Designing a minibinder against a phosphatidylethanolamine-binding protein

The target was a phosphatidylethanolamine-binding protein, or possibly one domain of it, from an unclassified member of the Bdellovibrionales.

Target sequence: MDSVSLGSHRELPTKHTADGANHSPPLSWSGIPPYTEELVLLCIDLDSENTPYIHWLVYRIPANSRGLPAGITGGDEIPQVLGALQGRNSAGTLGYVGPNPPYDVGWHHYSFRLYALDQALNDLRPGMSWEELSKLMTGHILQKAELLTRFRRTLAYAV

The starting design was a helical minibinder of 81 residues: QSFFAEYIALEQAIDLLRFAEENPGRLSPEERAEVLAAARRRFSRGSRVLADPEERERFRRRAGFDGGELERELARLRALQ

Predicted starting complex, target first:
């Protein structure tokens, strides 16, 4: 998995964060295993301390997909990807919420993870949590791919 | 009791370490050190799951590891400590 929007040293551009337009990054992928029926995309903060912070959850992605365009609008479905659904992020909304780490805590790492599933999952609905969806995925994961990104916030005037 | 946060932490520790070791030319030395530090923190947070064989097996199935694969990944994480 890759993104053409990714900056130097895997830094996520501000347009994909709370410091900018808060738009989802463009993603591309290849090498989907044979017998894949569906894909699931997750974005998670690897450095959040007490509670896993889910930034993006997309599921029922067609197995023949090769990526997602930038700037996917929040909501139940994705117009650009027939059948795909969006889950609930940790801000309580459906769709992408960009990095918003505390100031002056160093880098946070944000993993975009793609799961290839060996069957279409039943009883899926929009707004599912990662906890709910991952239970349904148990035993069905053929392969995982990861794009590691990072972002930090500093106070320009904090001296 | 729910161990979901600990399951996530363990899976992330495995994936971070695998990523760092499988992509040596793609990470700067600073980037690699940050990834390994994150892996250590995640492993520490998730390690309670490993003390109970039943919770370890539930984690394995949920994360999609085969039994040999999980043991190899855990051994690599222990060596990182």
């Amino acid at each position: 998995m890759d993104s053409v929007s990714l900056g130097s040293h895997r830094e996520l551009p501000t347009k994909h964060t709370a410091d900018g337009a808060n738009h989802s990054p463009p993603l591309s992928w290849s090498g989907i295993p044979p017998y894949t029926e569906e894909l699931v995309l997750l974005c998670i903060d690897l450095d959040s301390e007490n509670t896993p912070y889910i930034h993006w959850l997309v599921y029922r992605i067609p197995a023949n997909s090769r990526g997602l365009p930038a700037g996917i609008t929040g909501g139940d479905e994705i117009p650009q990807v027939l059948g795909a659904l969006q889950g609930r992020n940790s801000a309580g909304t459906l769709g992408y919420v960009g990095p918003n780490p505390p100031y002056d805590v160093g880098w946070h790492h944000y993993s975009f993870r793609l799961y290839a599933l060996d069957q279409a999952l039943n009883d899926l609905r929009p707004g599912m949590s990662w906890e709910e969806l991952s239970k349904l995925m148990t035993g069905h994961i053929l392969q995982k791919a990861e794009l590691l990104t990072r972002f930090r916030r500093t106070l320009a005037y904090a001296v | 009791q729910s161990f979901f946060a600990e399951y996530i932490a363990l899976e992330q520790a495995i994936d971070l370490l695998r990523f760092a070791e499988e992509n040596p030319g793609r990470l700067s030395p600073e980037e690699r050190a940050e990834v390994l530090a994150a892996a250590r923190r995640r492993f520490s947070r998730g390690s309670r799951v490993l003390a109970d064989p039943e919770e370890r097996e539930r984690f394995r199935r949920r994360a999609g590891f085969d039994g040999g694969e999980l043991e190899r990944e855990l051994a690599r994480l222990r060596a990182l400590q």

The site on the target spanned strands bearing Arg113, Lys144, Glu146, Leu148 and Arg150, a loop running from Leu46 to Pro52, and a helix bearing Trp130, Glu131 and Ser134. All structures and binding effects described here were inferred by computation, and none was observed in an experiment. Each variant was made from the running best, initially the starting design, and compared with it.

The variant with alanine in place of the binder's Glu31 was predicted to lose strength against the running best. Glu31, in the second helix, had only grazed the target's Arg150. Removing an acid near an arginine may have cost some attraction, but the variant could not be placed on the target with confidence, so the cause remained uncertain.

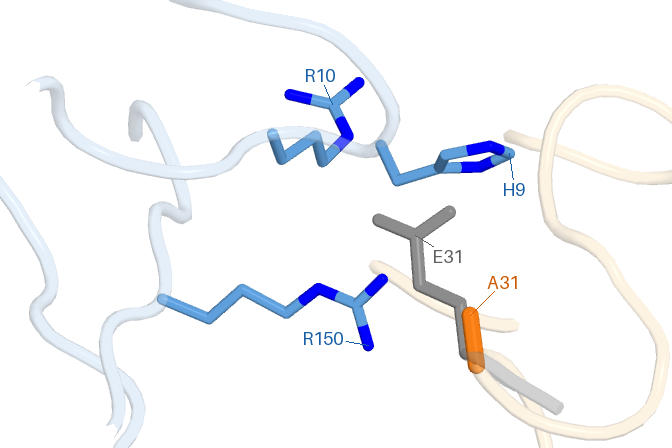
Alanine in place of Glu31, overlaid on the earlier pose near the target's His9, Arg10 and Arg150, with the old side chain gray, the new one orange and target residues blue. Throughout, dashed lines are the polar contacts of just the one model drawn; the text counts only contacts that most of the models share.

Given tyrosine in place of Glu11 and serine in place of Arg61, the model expected greatly diminished binding. Glu11, in the binder's first helix, had formed a salt bridge with the target's Lys144, while Arg61, in the third, had rested against the target's Thr138. Tyrosine lacks the charge for that bridge and serine has little reach, but no reliable pose emerged and their effects could not be separated.

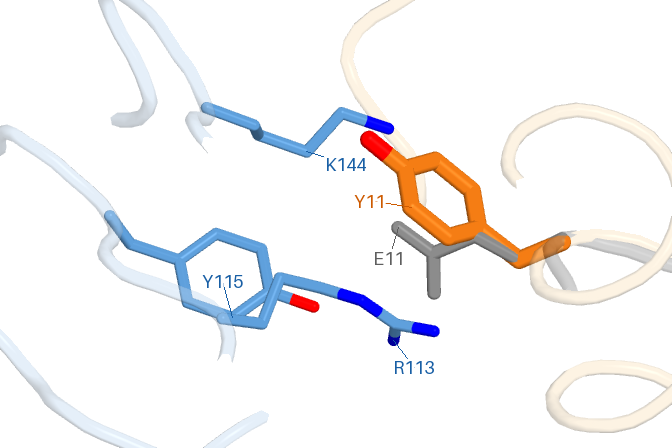
Tyrosine in place of Glu11, overlaid on the earlier pose near the target's Arg113, Tyr115 and Lys144.

Predicted affinity was severely compromised with tyrosine in place of Phe4 and valine in place of Leu16. Both positions lay in the binder's first helix, where Phe4 had leaned on the target's Trp130 and Glu131, and Leu16 on its Leu46. Adding a hydroxyl or shortening a side chain could each have disturbed this packing, though the variant's placement was too uncertain to tell.

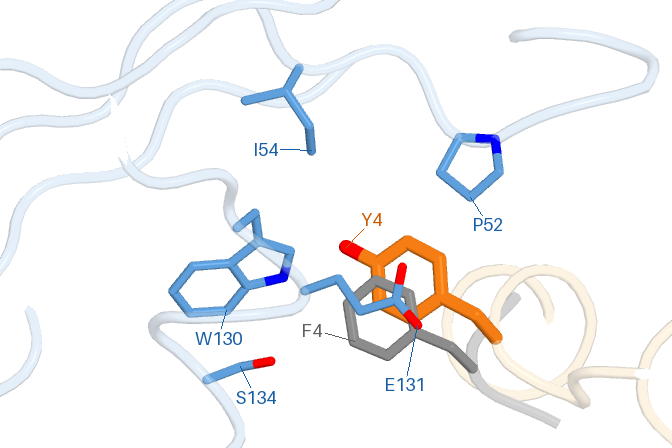
Tyrosine in place of Phe4, with the target's Pro52, Trp130 and Glu131.

Relative to the running best, serine in place of Asp66 made the predicted interaction much stronger. Neither residue at this binder loop position kept steady contact with the target. Elsewhere, the binder's Asp15 gained a hydrogen bond to the target's Ser111 and packing against Leu148. The effect was presumably indirect, perhaps through the loop's shape or charge. This variant became the running best.

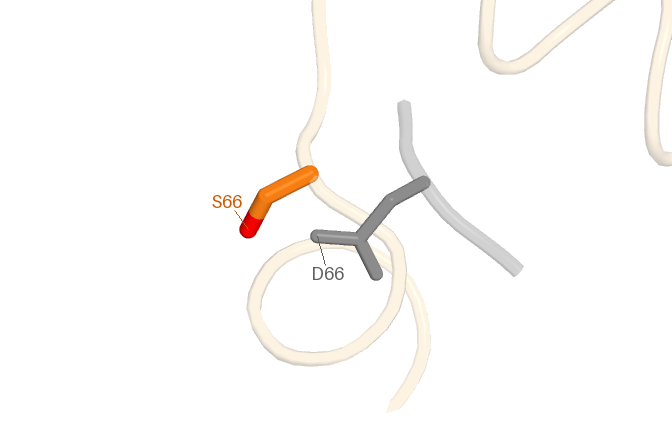
Serine in place of Asp66, with no target residue close enough to be drawn.

The variant with arginine in place of Gln12 gained strength in the prediction. From the binder's first helix, glutamine had packed against the target's Leu46 and hydrogen-bonded to Ser48 and the backbone of Asp45. Arginine kept these contacts and also reached the backbone of Leu46 and Ser48, which may have helped, since its guanidinium group pairs well with carbonyl oxygens. The binder's Phe19 also met the target's Thr149, while Ile8 left the target's Ile44. The mutation was carried forward.

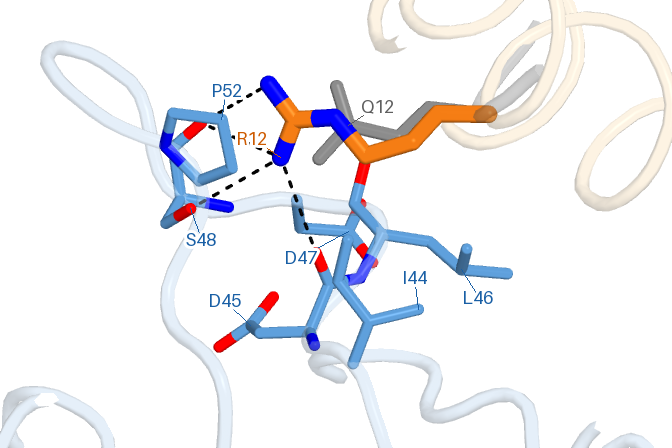
Arginine in place of Gln12, with the target's Asp45, Leu46, Asp47 and Ser48.

With glutamine in place of Arg61, expected binding was sharply diminished. The binder's Arg61 had by then been lying against the target's Thr138 and Gly139, with a hydrogen bond between its own backbone and that of Gly139. Glutamine could in principle make the same backbone bond, and without a trustworthy pose the contacts did not explain the drop.

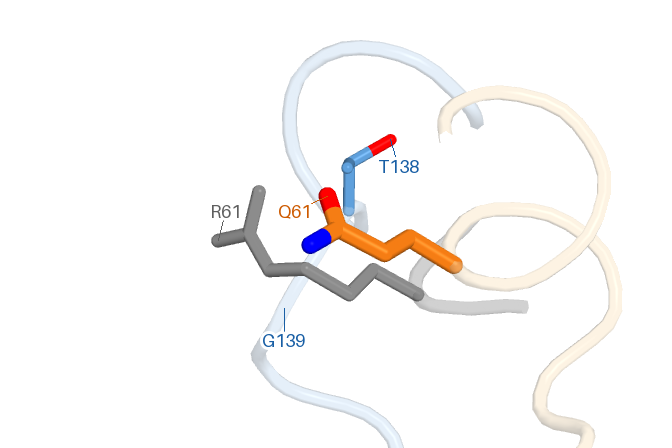
Glutamine in place of Arg61, with the target's Thr138 and Gly139.

Predicted affinity improved with serine in place of Asp15 and phenylalanine in place of Arg62. The binder's Asp15 had touched the target's Leu46, Leu148 and Ser111 and formed a salt bridge with Arg113, but it also sat near the like charge of Glu146. Serine kept the Leu46 contact and hydrogen-bonded to Glu146, plausibly relieving a repulsion. In the third helix, Arg62 had hydrogen-bonded to the target's Ser134 and the backbone of Glu131 and touched Lys135, whereas phenylalanine simply packed against Ser134. The binder's Arg61 also lost touch with Thr138. Neither mutation could be credited alone, and both entered the running best.

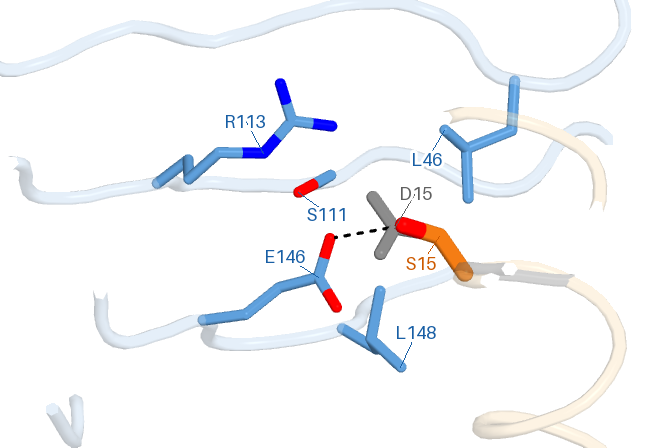
Serine in place of Asp15, with the target's Leu46, Ser111, Arg113, Glu146 and Leu148.

Aspartate in place of Arg12, together with glutamate in place of Gly64, made the modelled interaction much weaker. Aspartate still touched the target's Leu46 but gave up arginine's hydrogen bonds to that loop. It formed a salt bridge with the target's Arg113, while the binder's Glu11 lost its own bridge to that residue. In the binder's loop, Glu64 packed against the target's Ile141, which glycine had only brushed, and bonded to the backbone of Gly139. New contacts thus did not guarantee a gain, though either mutation might have caused the loss.

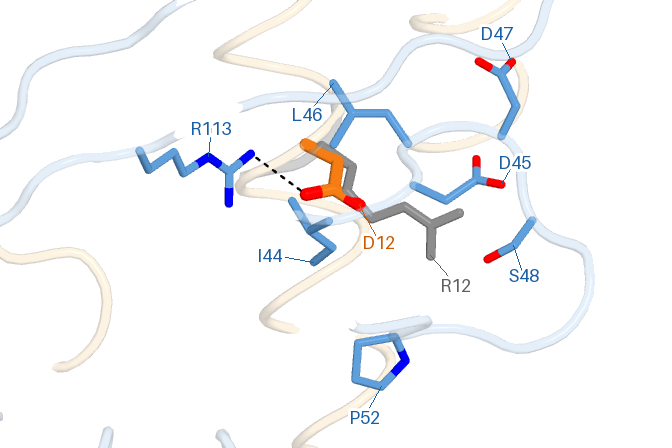
Aspartate in place of Arg12, with the target's Asp45, Leu46, Ser48 and Arg113.

The variant with methionine in place of Asn23 was predicted to keep about the strength of the running best. Asparagine, in a binder loop, had scarcely reached the target's Arg10. Methionine lay against both His9 and Arg10, and the binder's Arg26 no longer sat near the like charge of Arg10. These seemingly favorable changes brought no clear benefit, and the mutation was not kept.

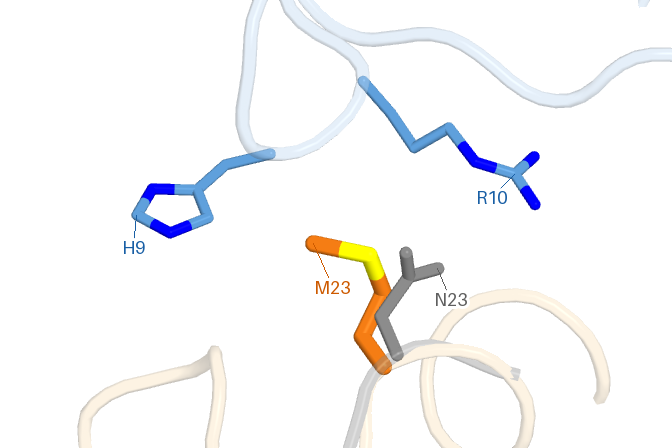
Methionine in place of Asn23, with the target's His9 and Arg10.

Given histidine in place of Phe19, the model expected diminished binding. From the binder's first helix, phenylalanine had packed against the target's Arg10, His109, Leu148 and Arg150. Histidine retained His109 and Leu148 but lost the arginines, and the binder's Val35 also parted from His109. The smaller, more polar ring probably covered this patch less well, and new contacts from the binder's Glu11 and Ser15 to Arg113 did not compensate.

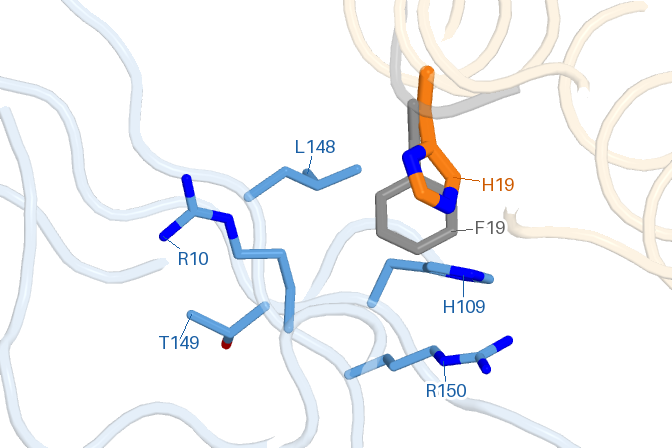
Histidine in place of Phe19, with the target's Arg10, His109, Leu148 and Arg150.

Predicted affinity was essentially unaltered with glutamate in place of Arg26 and glutamine in place of Arg61. In the binder's loop, Glu26 removed the like-charge pairing with the target's Arg10, packed against His9 and made a backbone hydrogen bond to it. Gln61 rested on the target's Gly139 just as arginine had. Unless opposing effects cancelled, the apparent repulsion had cost little. Neither mutation was retained.

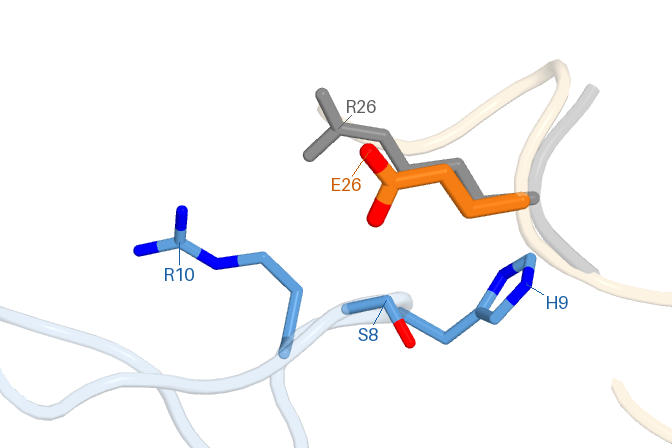
Glutamate in place of Arg26, with the target's Ser8, His9 and Arg10.

Relative to the running best, valine in place of both Arg42 and Phe65 weakened the predicted interaction. From the binder's second helix, Arg42 had hydrogen-bonded to the backbone of the target's Asp47 and Ser48 and formed a salt bridge with Glu49. Short, nonpolar valine only skimmed that loop, although the binder's Arg41 took up a bridge to Glu49. In the binder's own loop, Val65 kept little of phenylalanine's packing against the target's Lys144. Losing Arg42 was a plausible cause, but it was not tested alone.

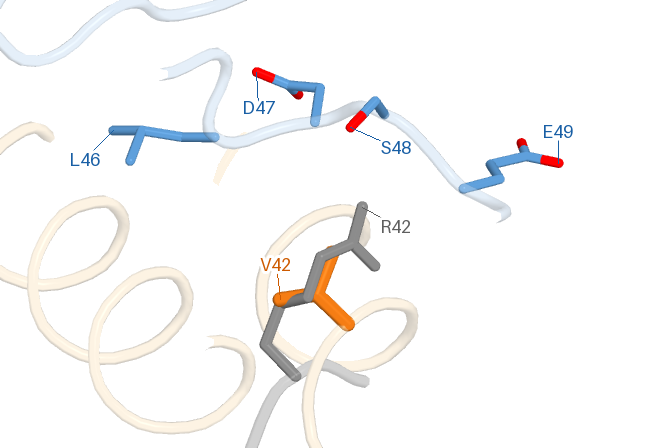
Valine in place of Arg42, with the target's Leu46, Asp47, Ser48 and Glu49.

The variant with valine in place of Ile8 and threonine in place of Glu69 roughly held its predicted strength. In the binder's first helix, valine packed against the target's Pro52 as isoleucine had, suggesting that a smaller hydrophobic group sufficed. Position 69, in the fourth helix, made no lasting contact with either residue. The running best stayed as it was.

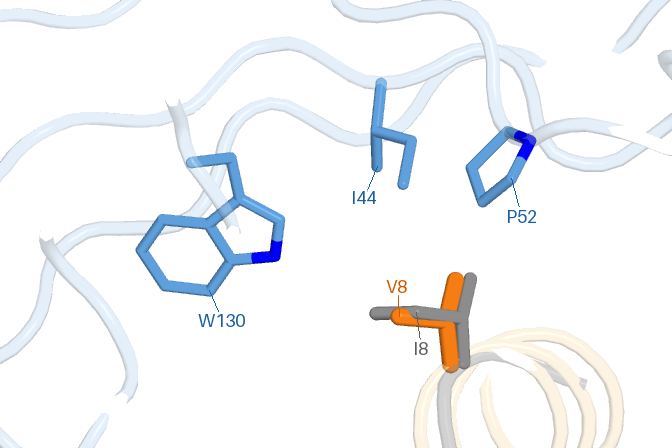
Valine in place of Ile8, with the target's Ile44, Pro52 and Trp130.

Given glutamine in place of Arg61 alone, now in the design carrying Ser15 and Phe62, the model expected about the same binding. Both residues packed against the target's Gly139, and the mutation was not adopted. The same change had been very costly earlier, when Arg61 also touched Thr138, so its effect apparently depended on the surrounding design.

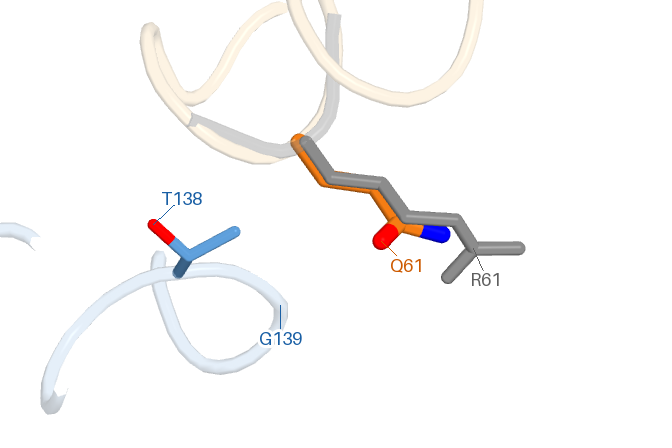
Glutamine in place of Arg61, with the target's Thr138 and Gly139.

Predicted affinity was largely unaltered with glutamate in place of Arg12 and aspartate in place of Phe65. Glu12 kept the packing against the target's Leu46 but lost the hydrogen bonds to that loop, Asp65 made no steady contact with Lys144, and the binder's Arg42 lost its bridge to Glu49. The contacts did not explain this tolerance, which cautioned against treating Arg12 or Phe65 as indispensable. The pair was not carried forward.

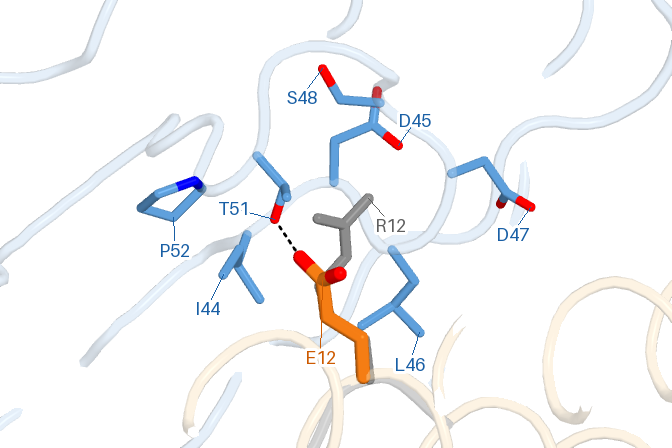
Glutamate in place of Arg12, with the target's Asp45, Leu46, Asp47 and Ser48.

Asparagine in place of Glu11 made the predicted interaction far weaker than that of the running best. The binder's Glu11 had formed salt bridges with the target's Arg113 and Lys144, which a shorter, neutral side chain cannot do. No dependable pose was found, but this single mutation, in line with the earlier Tyr11 variant, suggested that the charge mattered.

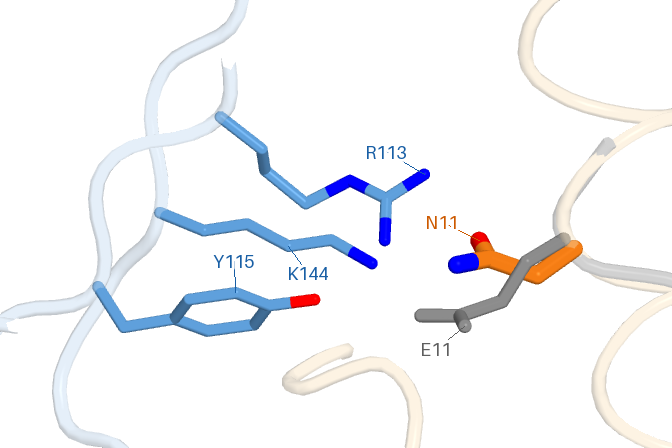
Asparagine in place of Glu11, overlaid on the earlier pose near the target's Arg113, Tyr115 and Lys144.

The best design overall carried arginine in place of Gln12, serine in place of Asp15, phenylalanine in place of Arg62 and serine in place of Asp66. It was predicted to bind far better than the start, with a confidently modelled interface.

Final sequence: QSFFAEYIALERAISLLRFAEENPGRLSPEERAEVLAAARRRFSRGSRVLADPEERERFRRFAGFSGGELERELARLRALQ

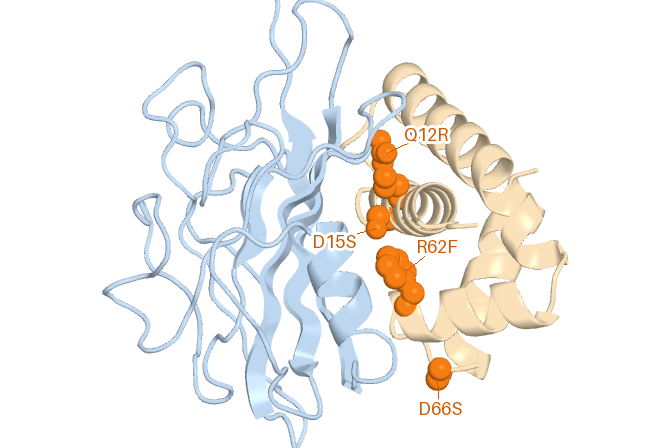
The whole final complex, with the target pale blue, the binder pale orange and side chains that differ from the start as orange spheres.

The predictions favored an interface carried mainly by the binder's first helix, with glutamate at position 11 facing the target's Arg113 and Lys144 and a large hydrophobic ring at 19 covering His109, Leu148 and the nearby arginines. They also favored glutamate at 31, which in the final design met the target's Trp107 and Arg150, and serine over aspartate at 66, away from the contact surface. Arginine surpassed glutamine at 12, beside the target's Leu46 loop, although glutamate was tolerated in one pairing.

Evidence from paired mutations was less certain. It favored keeping hydrophobic Phe4 against the target's Trp130, Leu16 against its Leu46 and Arg42 against its acidic loop, and combining a small neutral residue at 15, near the target's Glu146, with phenylalanine at 62. Extra contacts from positions 23 and 26 offered no clear gain, and tolerance at 61 depended on context. The changes most clearly to avoid, by these predictions, were removing the acid at 11 or 31 and putting a smaller, more polar ring at 19.